# Designing a minibinder against a DUF2264 protein

The target is a DUF2264 domain-containing protein from Eubacteriales.

Target sequence: MSEKYCKFAYSSEFGFSVPRSNKFFNQSGADSTLSFEIDGYIFTRRLSLKISVKENSLFSLWSPFKGIKVETTLIPIEGGHIRRHKVTSDYDCIARDAGFSVSCVDGAECTSFESNGVVTVKNNFSFCSVESTTGGTPEVVSFHPNTSLVYQKTATPFVSYKIKKGITELETIVKY

Starting binder: QTMWEKLDVVAQEFNVEMDRIEEQFERDLERGNAAEAEEKFDRDMDALYQETAQKMMEVIAQA

A model of the two together, with the target as the first chain:
Amino acid sequence: MSEKYCKFAYSSEFGFSVPRSNKFFNQSGADSTLSFEIDGYIFTRRLSLKISVKENSLFSLWSPFKGIKVETTLIPIEGGHIRRHKVTSDYDCIARDAGFSVSCVDGAECTSFESNGVVTVKNNFSFCSVESTTGGTPEVVSFHPNTSLVYQKTATPFVSYKIKKGITELETIVKY
Amino acid sequence: QTMWEKLDVVAQEFNVEMDRIEEQFERDLERGNAAEAEEKFDRDMDALYQETAQKMMEVIAQA
């Protein structure tokens, strides 16, 4: 009960992310955030962030940078949560919706696999899976220990989305 | 008061403090040292994120 809701409330979708680097990009397991890439640059900040509760869901309105507005709804479900994003964009770009990172160090060896459009990363103690219902591509990214805050190799499941100028609606299901 | 109502109170407190931090950031940028302004903004936002997450976890734990 409480651990599931703790991960839900800790999600970076509500601006609870812990910055890992002043350079950009989700680098390790604390960042469960929708990020944007345009011209090879990755943007993870949530500017003008407002959060609220709506019908047993957490809602936020935010912007990664000028020209993109995001409305995010997090809906708790059995075994995880649903993320719905309404992205209004002036640009064609890529968005990535990151699940929770899983540690891949000694004593916590991790594996990843894909089945029926669901990508799962797990170790002996935990897992995270992601899936898109709106045509996103699930993937896994492995991170080496970074030099700033977290000193462990991790693997993170992601969904990648193509964003067109105008409005795009995304849905990602995250389980853990 | 339900868990969700308590969470909404925490969310509204976050929104007030976020506005204050962004206004300070804008003033700091006008004073001309963007690198220092960005570092202070990132520190302030990180602290606010951690404080808000702590409060929400406490609400959930008591529900």

All structures and binding outcomes here are computed predictions, untested by experiment.

## Helix 1 along the target strand, and helix 2 beside it

The starting binder is the first template, the design on which substitutions are made. Its Asn15, in helix 1, rests against target Lys50 and hydrogen-bonds to the backbone of Ile51. What does N15S do?

Predicted affinity falls sharply, and no reliable binding pose emerges. Serine can form hydrogen bonds, but it is probably too short to make this one.

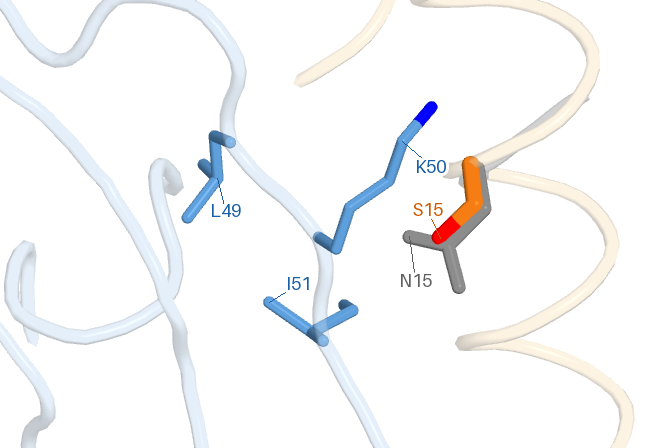
N15S laid onto the template's pose, with the old side chain gray, the new one orange, and target Leu49, Lys50 and Ile51 blue. Dashes in these pictures mark polar contacts in a single prediction; the text follows the consensus of the predictions, so the two can differ.

Binder Asp42, in helix 2, forms a salt bridge with target Arg45, while the terminal Ala63 grazes target Met1. How does D42E with A63V fare?

It comes out behind in the prediction. Both new residues keep the old contacts, and a few others appear elsewhere, but binder Asp8 and Glu22 lose their hydrogen bonds to the target backbone. Those losses may explain the drop, though neither substitution can be singled out.

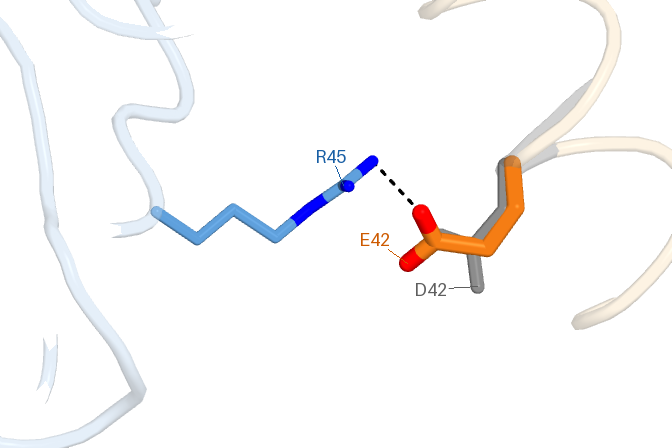
D42E beside target Arg45, with the template laid onto the new pose.

What about A11G with Q50A? Binder Ala11, in helix 1, sits against target Ile51, and Gln50, in helix 2, has no lasting partner.

This variant is expected to be a much weaker binder, and its placement is uncertain. Glycine removes a packing methyl group and tends to loosen helices, which makes it the likelier culprit.

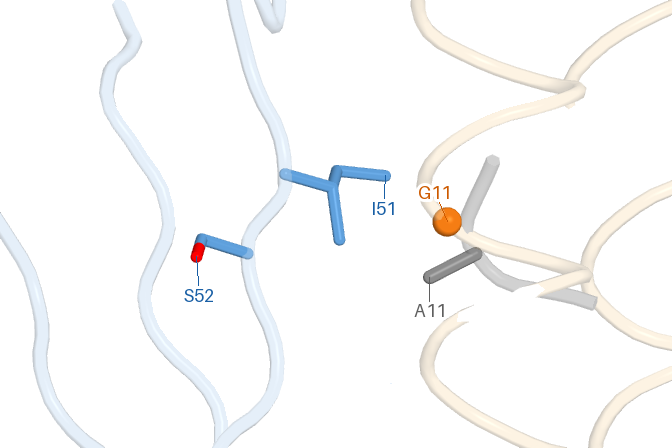
A11G near target Ile51 and Ser52.

Binder Asp19, in helix 1, pairs with the charge of target Lys50, and Phe41, in helix 2, leans on target Leu47. What happens with D19Y and F41Y?

The design falls far behind in the prediction, with no dependable pose. Tyrosine cannot supply the salt bridge, and its hydroxyl may sit poorly beside a leucine. Either could be responsible.

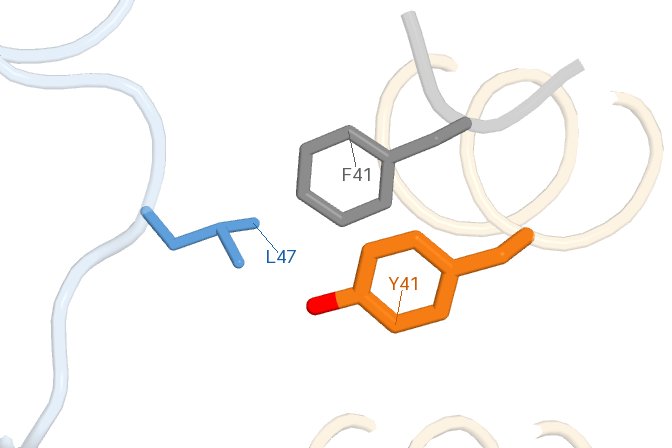
F41Y beside target Leu47.

The next round combines L7I, where the binder's helix 1 only brushes target Val53, with N15M, at the hydrogen bond to target Ile51. Which way does the prediction move?

Predicted affinity drops steeply, and the binder finds no clear position. Methionine's side chain has no amide to pair with the target backbone, a plausible cause, although L7I may contribute.

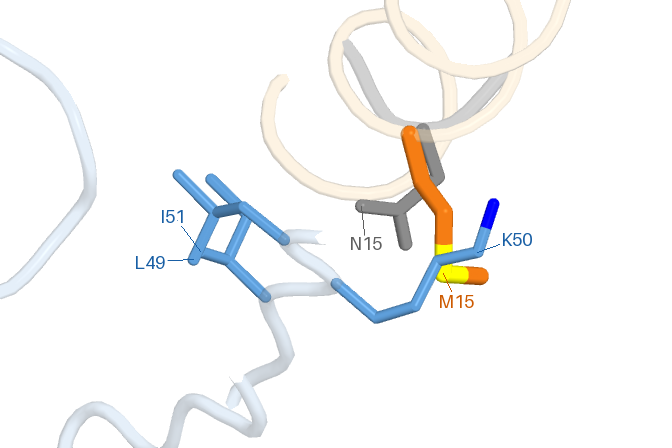
N15M laid onto the template's pose, near target Leu49, Lys50 and Ile51.

Binder Met3, early in helix 1, lies against target Tyr5. What follows when M3R accompanies N15L, which replaces the asparagine facing target Lys50 and Ile51?

The result is expected to bind far more weakly and cannot be placed with confidence. Leucine is close to asparagine in size, hinting that polarity matters here, but the new arginine clouds the comparison.

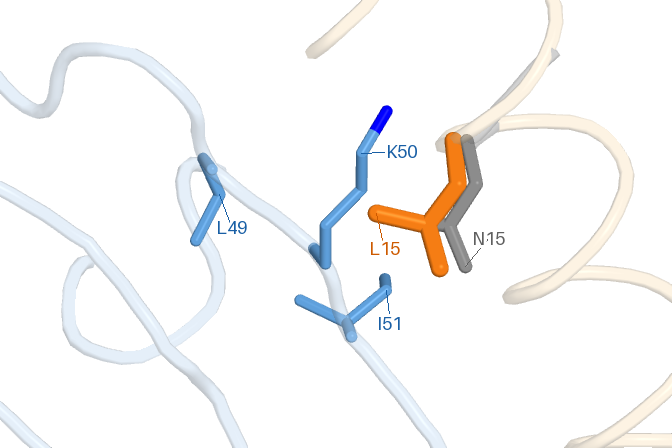
N15L laid onto the template's pose, near target Leu49, Lys50 and Ile51.

## Around target Val53 and Arg45

Binder Trp4, in helix 1, nestles among target Phe8, Val53, Asn56, Ser57, Leu58 and Pro76, and hydrogen-bonds to Asn56. Binder Glu38, in helix 2, hardly reaches target Arg45. What do W4F and E38D do together?

Predicted affinity rises, and this design becomes the template. Phe4 keeps only the packing with target Val53 and Asn56, but Asp38 forms a salt bridge with Arg45, and binder Leu7 settles against Val53. The new charge pair or a better-seated helix may outweigh the lost contacts; this round cannot separate them.

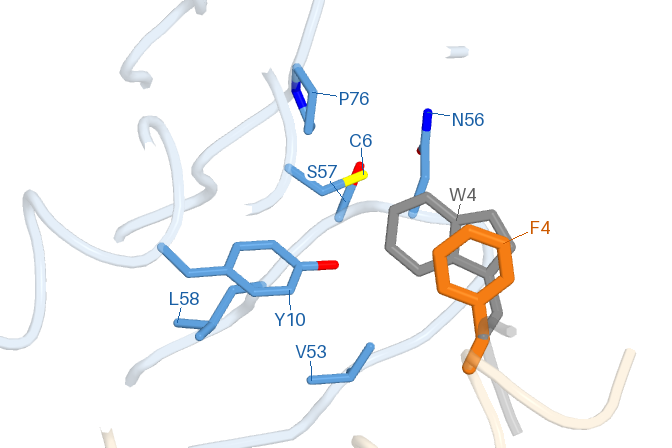
W4F among target residues including Val53, Asn56, Leu58 and Pro76.

In the new template, Asn15 still meets target Lys50 and the backbone of Ile51. How does N15R alone compare?

It comes out far behind in the prediction, without a trustworthy pose. Arginine is probably too long to reproduce the hydrogen bond, and it brings positive charge near Lys50. Together with the serine result, this suggests that the site needs a polar group at a particular reach.

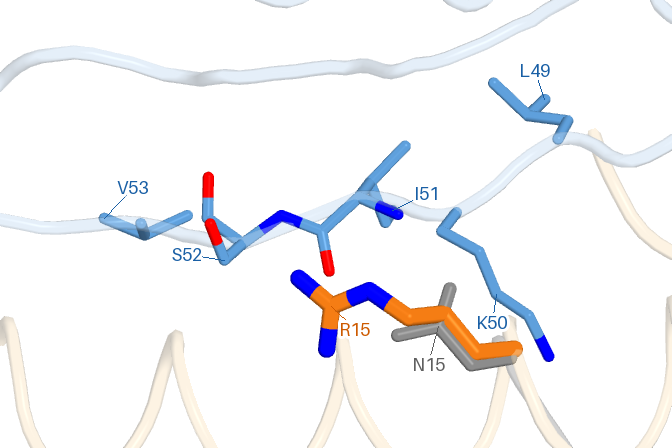
N15R laid onto the template's pose, along target Leu49 to Val53.

Binder Phe4 touches target Val53 and Asn56, and binder Asp42 pairs with target Arg45. What is the effect of F4K with D42K?

Predicted affinity plunges, and no convincing complex forms. One lysine removes aromatic packing and the other presumably repels Arg45, so both may do harm.

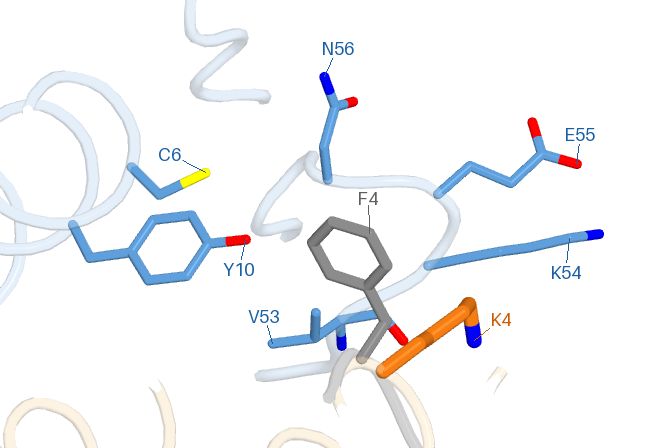
F4K laid onto the template's pose, near target residues including Val53, Glu55 and Asn56.

## The middle of the interface

Binder Asp46, in helix 2, makes only glancing contact with target Arg20. What does D46P change?

Predicted affinity is about level, and the template stays. Pro46 has no consistent target contact, so little seems to be at stake there. Proline often disrupts helices, and the contacts do not explain why this one tolerates it.

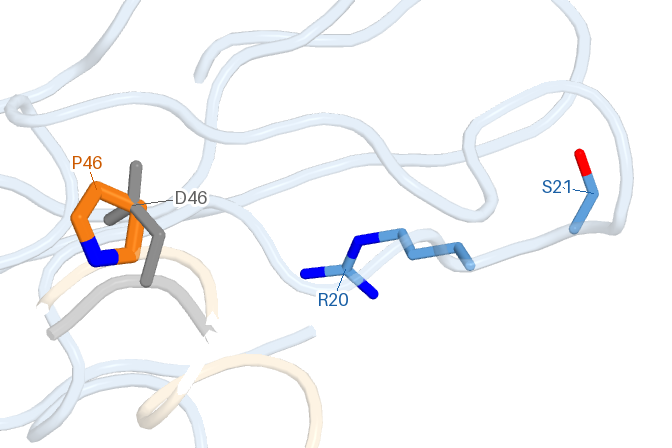
D46P near target Arg20 and Ser21.

Further along helix 2, Tyr49 lies against target Phe14 and Leu49, while Ala61 has no regular partner. Where do Y49F and A61E leave the design?

It comes out ahead in the prediction, and both substitutions enter the template. Phe49 keeps those neighbours and adds target Arg46, whereas Glu61 makes no steady contact in this model. Shedding the hydroxyl may suit the largely nonpolar patch, but neither substitution is tested alone.

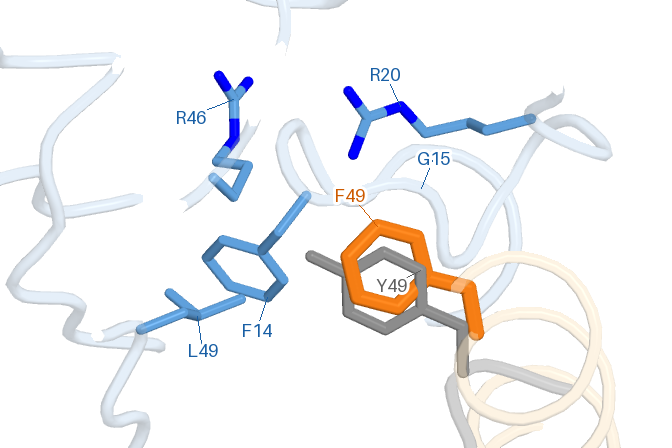
Y49F among target residues including Phe14, Arg46 and Leu49.

In helix 1, Leu7 now rests on target Val53, and the binder's own Phe14 covers target Leu49 and Ile51. How does L7I with F14K turn out?

A much weaker binder is expected, with no well-defined pose. Burying lysine against nonpolar side chains is probably costly. Still, L7I also features in an earlier steep loss and cannot be cleared.

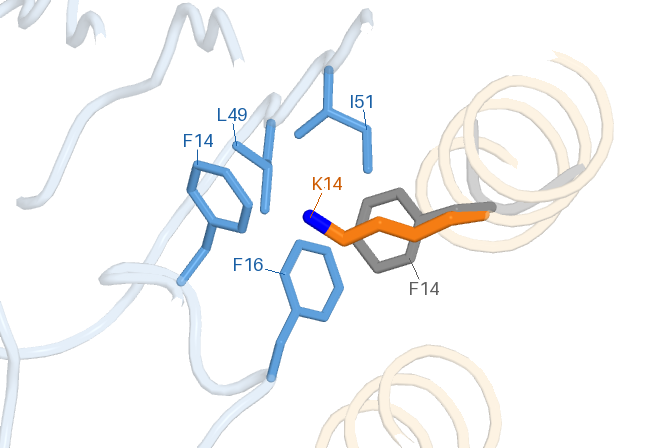
Binder F14K laid onto the template's pose, near target Phe14, Phe16, Leu49 and Ile51.

Binder Met45, in helix 2, has no persistent contact with the target. What comes of M45Q?

The variant is expected to be a stronger binder and takes over as the template. Gln45 hydrogen-bonds to the backbone of target Arg46, and binder Asp38 adds packing against target Arg45. This lone substitution earns the credit, probably because its amide finds a partner that methionine cannot use.

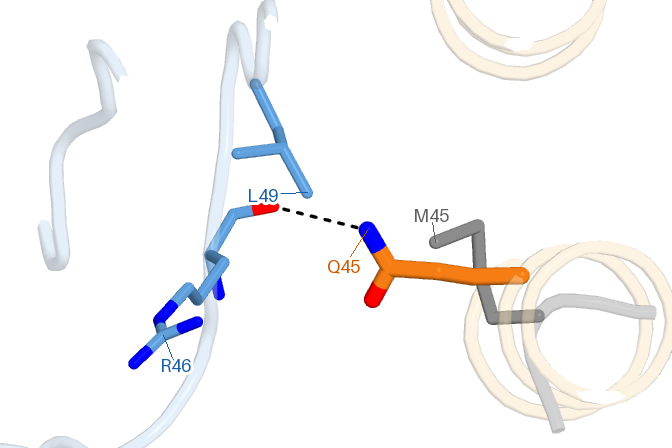
M45Q near target Arg46 and Leu49.

## Backbone hydrogen bonds and the surrounding packing

Binder Phe4 now touches target Val53, Glu55 and Asn56, and Gln45 holds the backbone of target Arg46. What if F4W and Q45M restore the starting residues?

Predicted affinity falls a long way. Trp4 regains its broad contacts, but Met45 engages nothing steadily and the pose shifts. Binder Leu7, Ala11 and Asp38 lose their packing with target Val53, Ser52 and Arg45, respectively. The missing bond to Arg46 likely matters, and the bulkier ring may gain its contacts at its neighbours' expense.

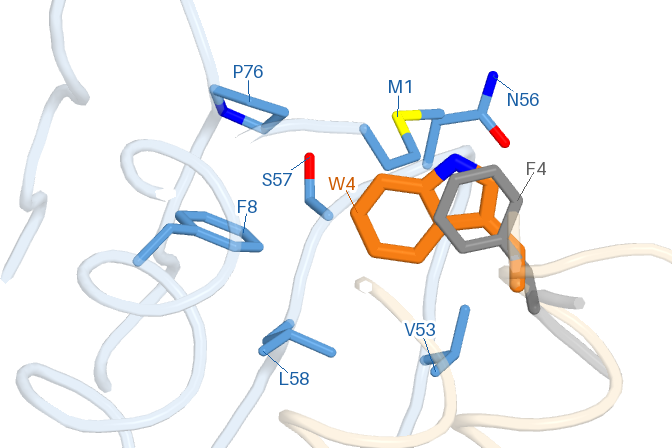
F4W among target residues including Phe8, Val53, Asn56 and Leu58.

Binder Ala53, in helix 2, fits against target Phe14 and Phe16. How does A53Y fare alongside Q45R, which replaces the glutamine bonded to target Arg46?

The pair comes out behind in the prediction. Tyr53 adds contacts with target Tyr10 and Ser11 and a hydrogen bond to the backbone of Lys7. The binder's new arginine, however, loses the bond to Arg46 and sits near target Arg45. That loss and the like charges may outweigh anything tyrosine offers.

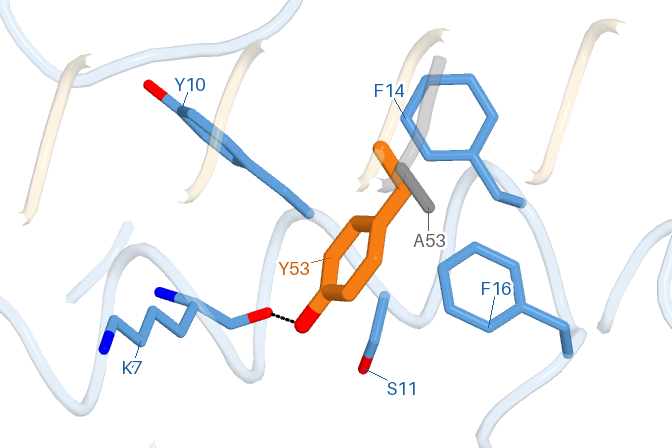
A53Y among target Lys7, Tyr10, Ser11, Phe14 and Phe16.

Binder Asp8, in helix 1, touches target Val53 and hydrogen-bonds to its backbone, while Gln45 bonds to target Arg46. What do D8N and Q45N bring?

This design is expected to be a weaker binder. Asn8 preserves the old interactions, but Asn45 has no stable contact, and binder Phe4, Ala11 and Asp38 lose some packing. Asparagine is one methylene shorter than glutamine and probably cannot reach Arg46, though D8N may share the blame.

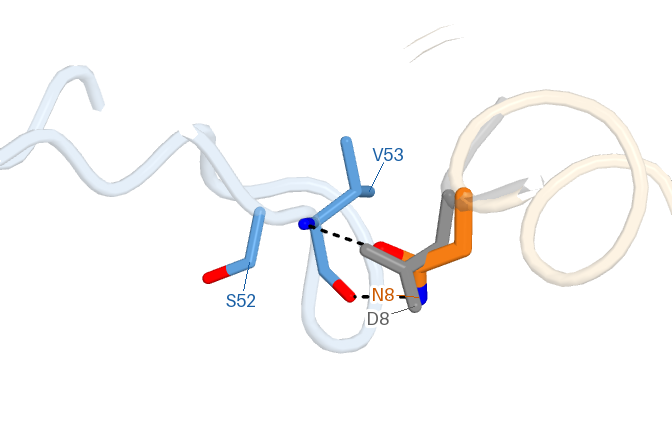
D8N beside target Ser52 and Val53.

Binder Ile60, late in helix 2, lies against target Glu3 and Lys7, and Asn15 retains its hydrogen bond to target Ile51. How does N15M with I60D compare?

Predicted affinity falls heavily, leaving the pose unresolved and the template unchanged. Losing the amide at position 15 is again a likely cause, and Asp60 may add repulsion from target Glu3.

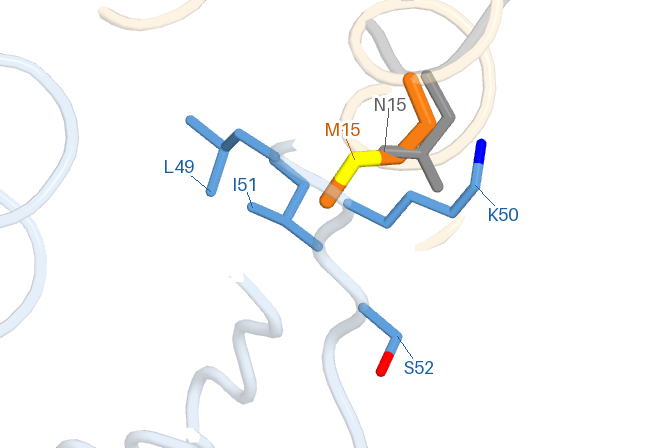
N15M laid onto the template's pose, along target Leu49 to Ser52.

## What this target wants from a binder

The best design carries W4F, E38D, M45Q, Y49F and A61E. It is expected to be a much stronger binder than the starting design, and its interface is modelled with confidence.

Best design: QTMFEKLDVVAQEFNVEMDRIEEQFERDLERGNAAEADEKFDRDQDALFQETAQKMMEVIEQA

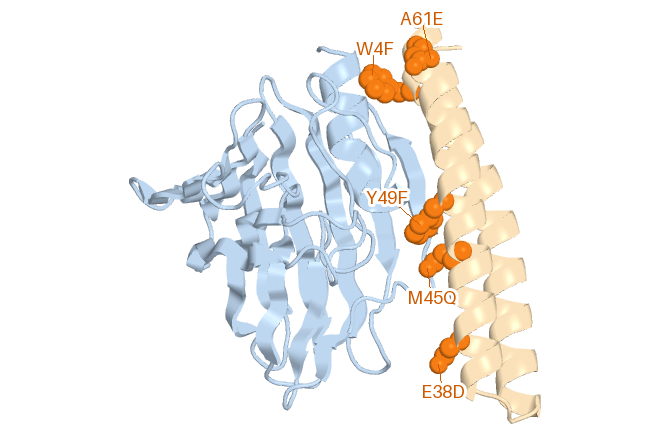
The whole final complex, with the target pale blue, the binder pale orange and side chains that differ from the start as orange spheres.

On helix 1, the predictions favor polar side chains that reach the target's backbone: Asp8 to Val53, Asn15 to Ile51 and Glu22 to Ser48. Around them, nonpolar Phe4 and Leu7 cover target Val53, Ala11 and the binder's Phe14 cover target Ile51, and Asp19 pairs with target Lys50.

On helix 2, they favor aspartates at 38 and 42 facing target Arg45, and a glutamine at 45 long enough to reach the backbone of target Arg46. Aromatic rings at 41 and 49 meet target Leu47 and Leu49, respectively. Binder Thr52, Ala53, Met56 and Met57 cover the patch formed by target Phe14 and Phe16. Ile60 lies against target Lys7, with which Glu61 forms a salt bridge in the final model.

Above all, the predictions argue against replacing Asn15, since every variant without it falls far behind. With less certainty, because the substitutions come in pairs, they also disfavor positive charge near target Arg45, charged residues at packing positions 4, 14 and 60, glycine at 11 and tryptophan at 4. Matching each side chain's length and chemistry to its partner appears to count for more than adding contacts.